# Tuning a minibinder against a P-II protein

The target is a probable nitrogen regulatory protein P-II from Pseudomonadota. The site combines a stretch of its β-sheet with neighboring loops and helices.

Target sequence: MPNTHPCKLVVIIAEEALEGPLAKDVMALGAHGYTVSDVRGCGSHGMRSGVWDADSSIRMEILCDADTSLAITRHVEDAYFRNYAMVTYVADVGVLRPEKFVR

Starting minibinder, 87 residues: GPPQLRVTGLGADVAPDDTEEERRRNALDLRSVEARYDPARDEFVVRIETNLRVFRVAIPASEANGVEVAFRENGRSLRFRAELVPQ

A model of the two together, with the target as the first chain:
């Protein structure tokens, strides 16, 4: 098994309009970079669709150390929680070259 | 059989400045949580149905073991834990 170093993957799923503000915030909080992709979701019969308009959502991924991951998740909750729909989670991952993502 | 994901609700939180009465009025009732595997994308699609809405989140299988997921909207947060079922 190759030597891997533990790292956090922060995932934020939010409306497309938040890409700019979120990118600025995560970089200011210590992220060394991020990846964004478009995502889709759909509602279901008989219930209101929750969060997603499939044509307007993004998935942002941030590889970072544990302190940065906590700073990002706390900030997103504090700054976006009241006014925007979003999904967040943090996964544990292994990386081969951690110096690019943590300090 | 196909990969399986166990999903467990952890409860709903309210905005930090809510009073106890507001928290009672804003409580979420979790009706169902289901995950299905999408082999074309190697993802689990988790469907969460509450008294207020249904929503879905797709979690890549490589990220799905042992994660806590938060959905946050308008002063409410629904959380669940996802774990891969051993094959």
């Amino acid at each position: 098994m190759p030597n891997t170093h533990p790292c956090k993957l922060v995932v934020i799923i939010a409306e497309e309009a938040l890409e700019g503000p979120l990118a600025k915030d995560v970089m200011a909080l210590g992220a060394h970079g991020y990846t964004v992709s478009d995502v889709r979701g759909c509602g279901s019969h008989g219930m209101r669709s929750g969060v997603w308009d499939a044509d307007s959502s993004i998935r942002m991924e941030i590889l970072c150390d544990a302190d940065t991951s906590l700073a990002i998740t706390r900030h997103v909750e504090d700054a976006y929680f009241r006014n925007y729909a979003m999904v967040t989670y943090v996964a544990d991952v292994g990386v081969l070259r951690p110096e690019k993502f943590v300090r | 059989g196909p990969p399986q994901l166990r999903v467990t609700g952890l409860g709903a939180d309210v905005a930090p400045d809510d009073t106890e009465e507001e928290r009672r009025r804003n409580a979420l009732d979790l009706r169902s949580v289901e995950a299905r595997y999408d082999p074309a994308r190697d993802e689990f699609v988790v469907r969460i149905e509450t008294n207020l809405r249904v929503f879905r989140v797709a979690i890549p299988a490589s990220e799905a073991n042992g994660v806590e997921v938060a959905f946050r909207e308008n002063g409410r947060s629904l959380r669940f834990r996802a774990e891969l079922v051993p094959q």

Binder strand 5 pairs with the target strand running from M86 to D92, and binder strand 4 lies nearby. At one end of the pairing are the target's helical F81 and loop residue R82. All structures and outcomes here are computed predictions, and none has been measured. Each variant is made from, and compared with, the running best, which is initially the starting design.

## The sheet and its flanking loop

What does V57K, in binder strand 4, do to binding?

It greatly weakens predicted binding, so the starting design stays. Binder V57 lightly touches target I13 and V87, both hydrophobic. With lysine there, the complex cannot be modelled with confidence, leaving no new contacts to interpret. A long, charged side chain probably fares badly beside this nonpolar patch.

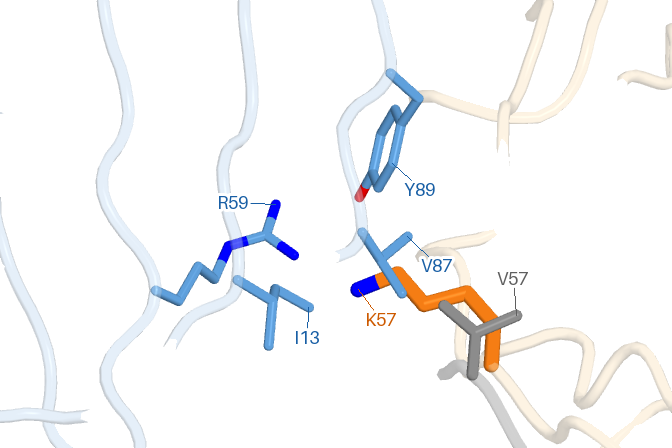
Binder V57K near target I13, R59, V87 and Y89, with the old side chain gray, the new one orange and target residues blue. In every panel, a dashed line is a polar contact in that particular model; the discussion ignores those that don't recur across predictions.

Which way does V69I, in binder strand 5, shift affinity for the target?

Upward; affinity is predicted to rise, and this variant becomes the running best. The valine rests against target Y89, whereas isoleucine brushes target V87, T88 and Y89, and binder V57 now settles onto target V87. Since the isoleucine's own contacts are light, its extra carbon may help by adjusting the surrounding hydrophobic packing.

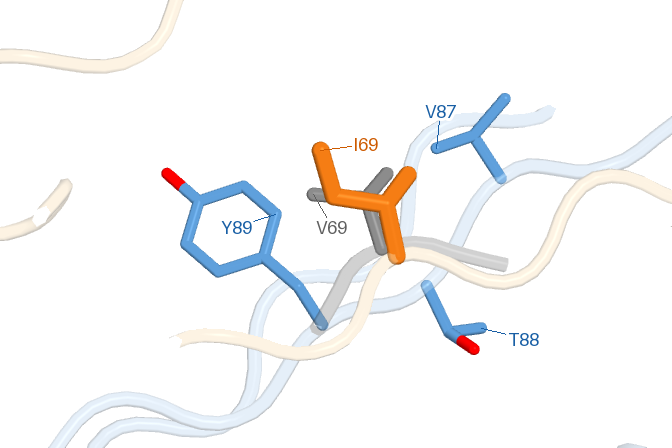
Binder V69I beside target V87, T88 and Y89.

Does D17L, in a binder loop, make the binder–target association less stable?

No, predicted stability is about the same, and the mutation is not kept. Binder D17 forms a salt bridge with target R82, while leucine finds no lasting contact. That bridge apparently contributes little, as is common when water competes for both charges.

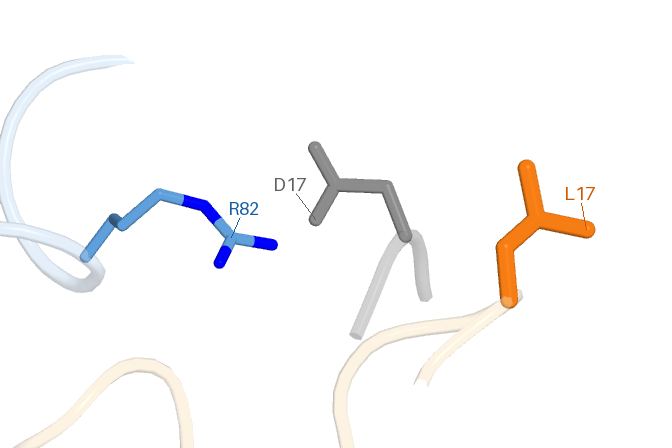
Binder D17L and target R82.

## Along the paired strands

What does F71R, in binder strand 5, do to binding?

It weakens predicted binding, and F71 stays. Both phenylalanine and arginine lie against target V87, so the contact survives but its chemistry changes. An aromatic ring likely suits the valine better than a flexible chain whose charged tip needs water or a polar partner.

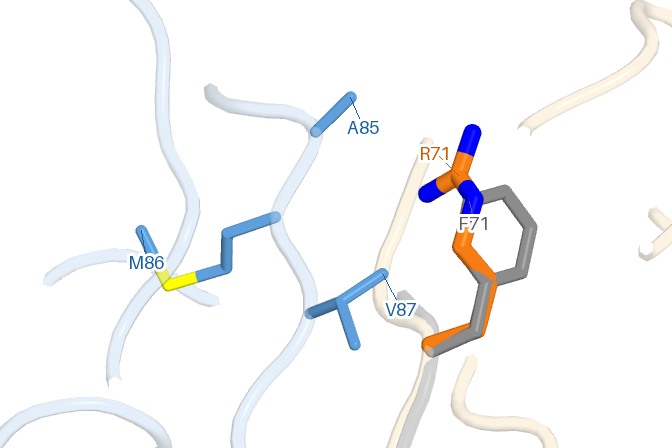
Binder F71R beside target A85, M86 and V87.

In which direction does R72G, the next position along, shift affinity?

Sharply upward in the prediction, so the running best now carries V69I + R72G. The arginine packs against target E77 and F81 and forms a salt bridge with E77. Glycine gives these up but retains the backbone hydrogen bond with target M86. Meanwhile, binder R53, F55 and V57 gain packing against target W52, A85 and Y89, respectively. Removing the large side chain plausibly lets the binder seat better elsewhere, outweighing the lost salt bridge.

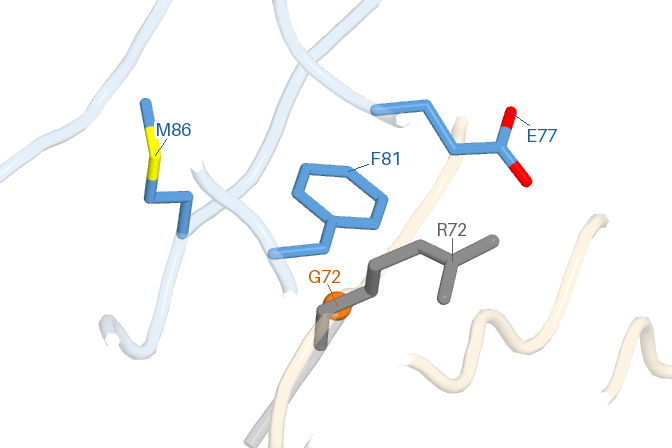
Binder R72G with target E77, F81 and M86.

Does V67F, earlier in strand 5, make the association less stable?

Yes, the modelled association becomes far less stable, and V67 stays. Phenylalanine meets target Y89 and A91 just as valine does, and binder I69 even gains packing against target V87. The contacts alone do not explain the drop, though the space may suit only a compact side chain.

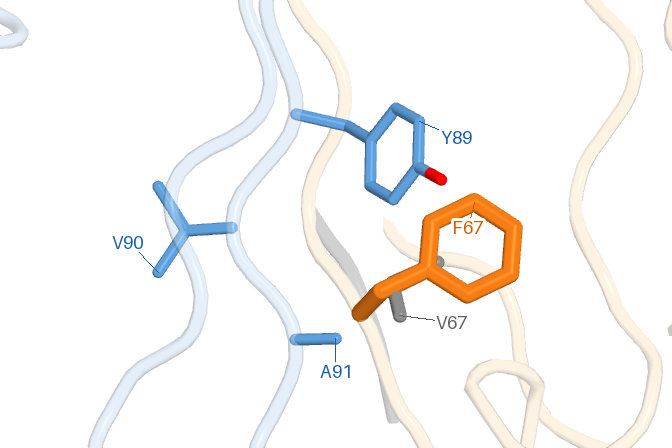
Binder V67F beside target Y89, V90 and A91.

What does E68N, also in strand 5, do to binding?

It weakens computed binding and is set aside. The backbone hydrogen bond with target V90 persists, but binder R53 loses its packing against target W52 and A85. Asparagine removes a charge and is generally less comfortable in a strand, so a local change may be shifting the binder's fit farther away.

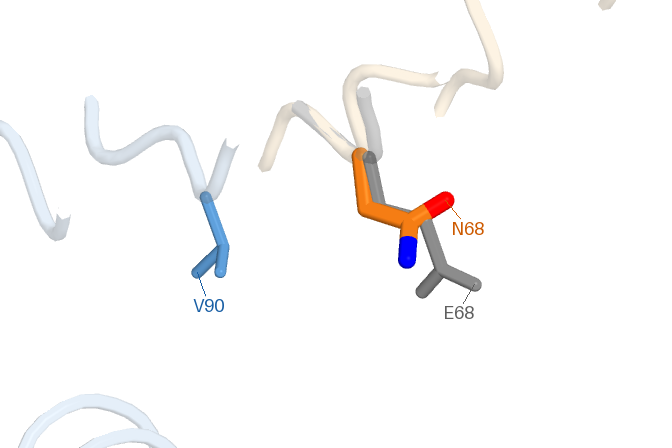
Binder E68N and target V90.

Which way does P60W, in binder strand 4, shift affinity?

Downward; predicted affinity drops, and proline stays. Proline grazes target R59 and Y89, and tryptophan grazes target E61 and Y89. Binder A58 gains a backbone hydrogen bond to target Y89, and binder E63 reaches target V93. However, E63 loses its packing against target L9 and its salt bridge with target R59, and binder R53 leaves target W52. The bulky ring seems to displace useful contacts while adding little itself.

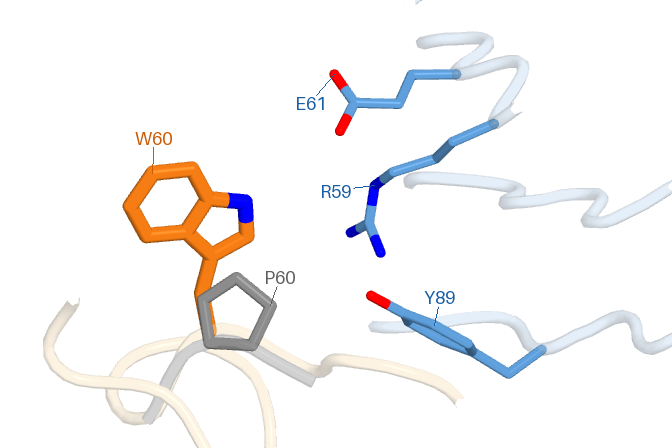
Binder P60W near target R59, E61 and Y89.

Does V67W, back in strand 5, make the association less stable?

Yes, it is predicted to become far less stable, and the running best is unchanged. Valine fits against target Y89 and A91, but the tryptophan variant has no reliable bound arrangement. Together with V67F, this suggests that large aromatic rings do not fit here.

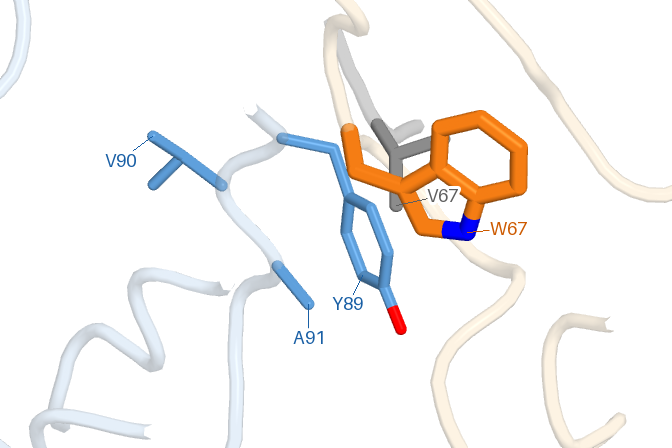
Binder V67W with target Y89, V90 and A91.

## Around the ends of the pairing

What does N74D, in the binder loop after strand 5, do to binding?

It greatly weakens predicted binding, so N74 stays. Either residue makes a backbone hydrogen bond with target F81. Binder F55 loses its packing against target A85, while binder R56 gains contact with target C42. Aspartate is nearly the shape of asparagine, so the likely cost is its negative charge or the loss of the amide's hydrogen-bond donor.

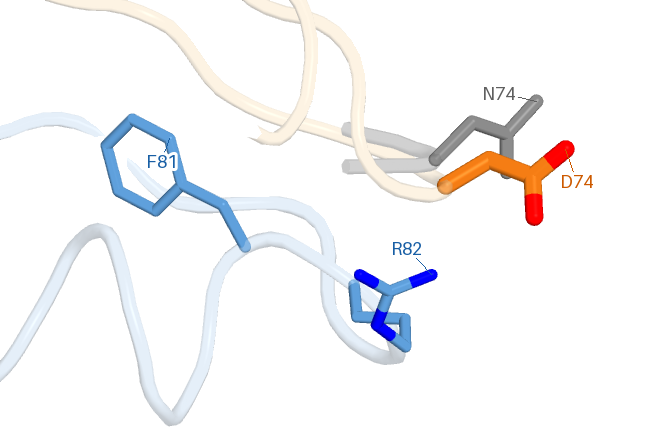
Binder N74D beside target F81 and R82.

In which direction does R56K, in binder strand 4, shift affinity?

Neither; predicted affinity is about unchanged, and R56 stays. Arginine only skims target V87, and lysine skims target W52 and V87. Binder V54 and F55 gain packing against target V51 and W52, respectively, without evident benefit. Exchanging one long, positive side chain for another seems to matter little at so loose a contact.

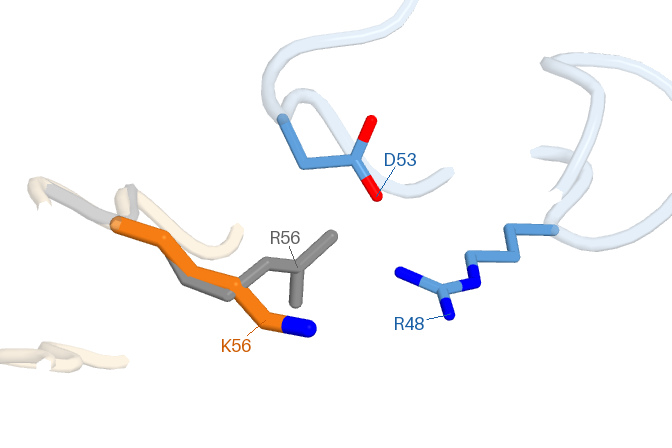
Binder R56K near target R48 and D53.

Does S77F, in binder strand 6, make the association less stable?

Yes, the computed association is less stable, and serine is retained. Serine sits against target F81, and phenylalanine touches both that residue and target E77. Binder D13 no longer lies near the like charge of target E77, but binder F55 loses target A85. The added bulk may disturb the binder's seating more than the extra contact repays.

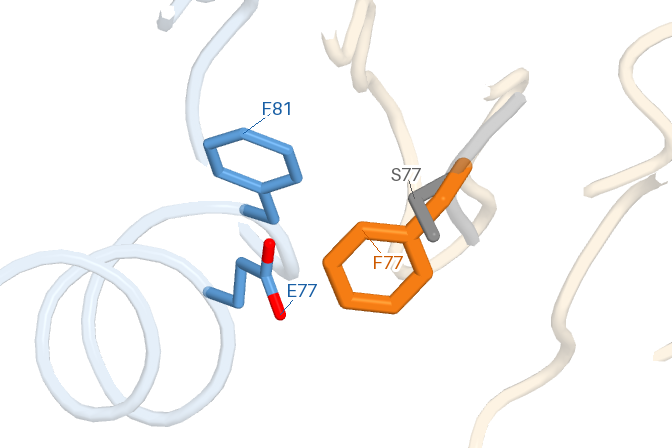
Binder S77F with target E77 and F81.

What does G66W, early in binder strand 5, do to binding?

It greatly weakens modelled binding, so glycine stays. Binder G66 makes only glancing contact with target V90, and the tryptophan variant cannot be placed confidently on the target. The position may lack room or need a backbone shape that glycine adopts easily. Light contact evidently does not guarantee freedom to mutate.

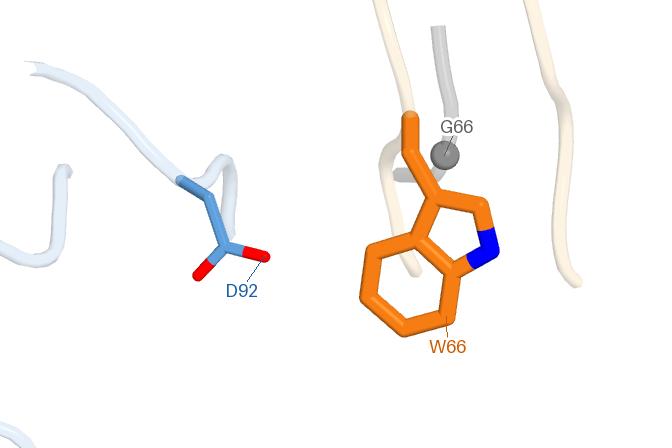
Binder G66W near target D92.

Which way does A70L, midway along strand 5, shift affinity?

Neither way; affinity is expected to stay about the same, and alanine remains. Both residues contact target F81 and keep the backbone hydrogen bond with target T88. Leucine also reaches target E77, while binder R53 loses target W52. There appears to be room here, with the gain and loss perhaps cancelling.

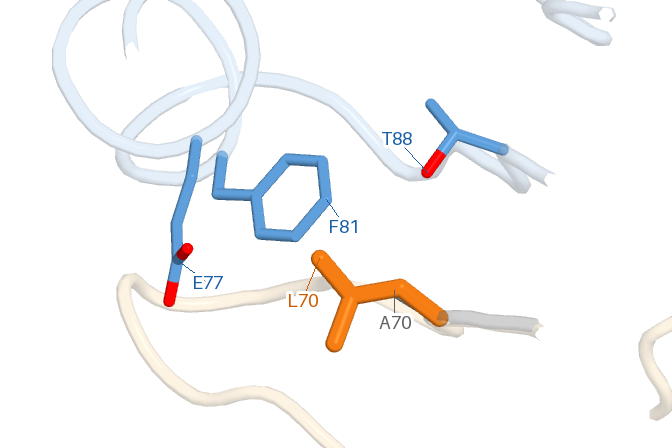
Binder A70L with target E77, F81 and T88.

## Facing the target's loops

Does D18L, in a binder loop, make the association less stable?

No, the predicted association becomes more stable, and D18L joins the running best. Aspartate has no persistent target contact, whereas leucine lies against target R82. Binder E22 now packs against that arginine and forms a salt bridge with it, and binder R25 hydrogen-bonds to its backbone. Binder D13 also ceases to sit near the like-charged target E77. Arginine has a nonpolar stalk, and covering it with leucine may help organize these polar contacts.

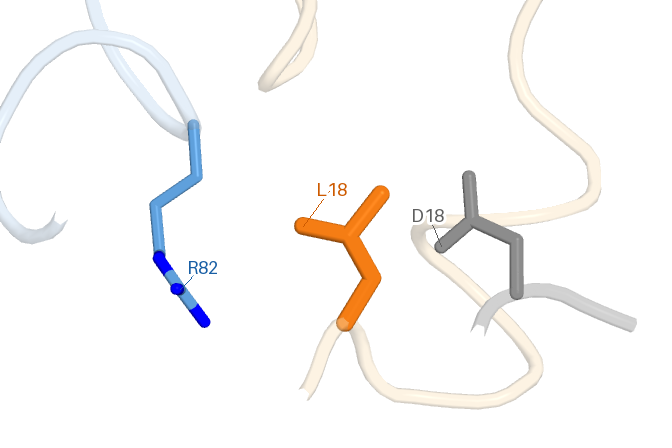
Binder D18L beside target R82, with the old binder laid onto the new pose.

What does R56E, in binder strand 4, do to binding?

Nothing notable; predicted binding holds steady, and the mutation is not carried forward. Arginine lightly touches target R48 and V87, and glutamate retains only the light touch on V87. With both lysine and glutamate tolerated, charge seems unimportant at this position.

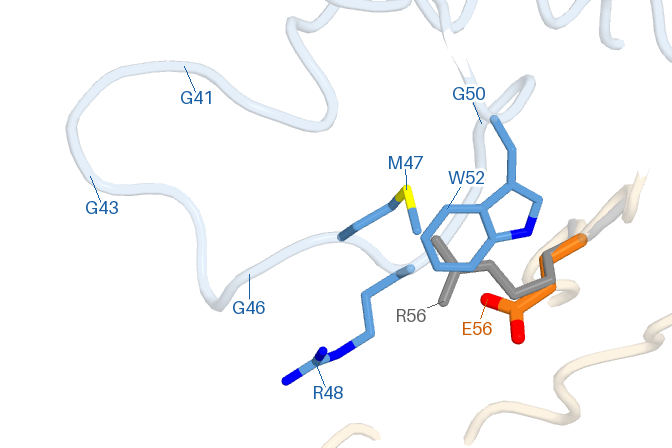
Binder R56E near target G41, G43, G46, M47, R48, G50 and W52.

In which direction does N74Y, in the loop after strand 5, shift affinity?

Steeply downward in the prediction, so N74 stays. The backbone hydrogen bond with target F81 survives, and binder F55 gains target I13, but binder L18 and R25 lose their contacts with target R82. Since both aspartate and tyrosine fare badly, the loop probably depends on asparagine's particular combination of size, polarity and backbone preference.

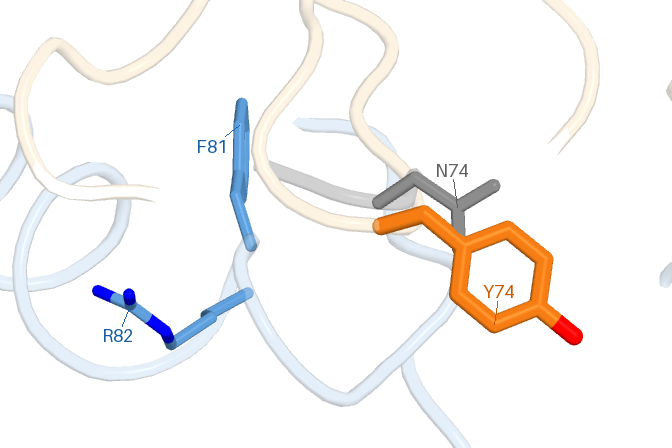
Binder N74Y beside target F81 and R82.

## The whole interface

The best design overall carries D18L + V69I + R72G and is predicted to bind far better than the start.

Final sequence: GPPQLRVTGLGADVAPDLTEEERRRNALDLRSVEARYDPARDEFVVRIETNLRVFRVAIPASEANGVEIAFGENGRSLRFRAELVPQ

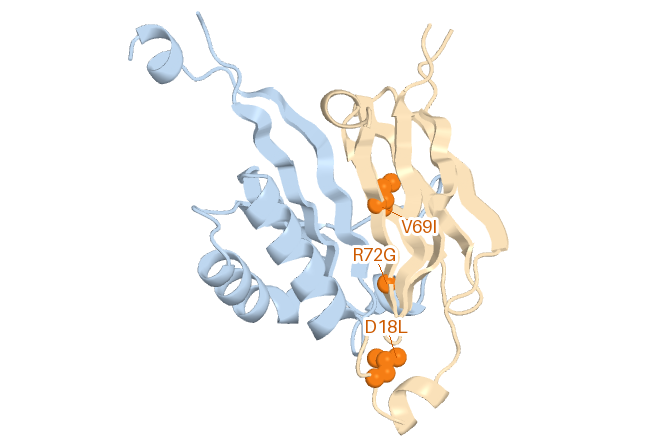
The final complex, with the target pale blue, the binder pale orange and the side chains that differ from the start as orange spheres.

The predictions favor a binder strand that pairs with the target through its backbone, with binder E68, A70 and G72 bonding to target V90, T88 and M86, respectively. Hydrophobic side chains support that pairing: binder V57, I59, V67, I69 and F71 together cover target V87, Y89 and A91. Compact valine is favored at binder position 67, isoleucine over valine at 69, and glycine over arginine at 72.

At one end, the favored design keeps binder N74 and a small S77 beside target F81, and surrounds target R82 with the binder's nonpolar L18, acidic E22 and hydrogen-bonding R25. At the other, acidic binder E63 meets target R59 and Y89. Binder positions 17, 56 and 70 tolerate the mutations tried, without gain. The predictions argue against positive charges at binder positions 57 and 71, asparagine at 68, aspartate at 74, and large aromatic rings at 60, 66, 67, 74 and 77.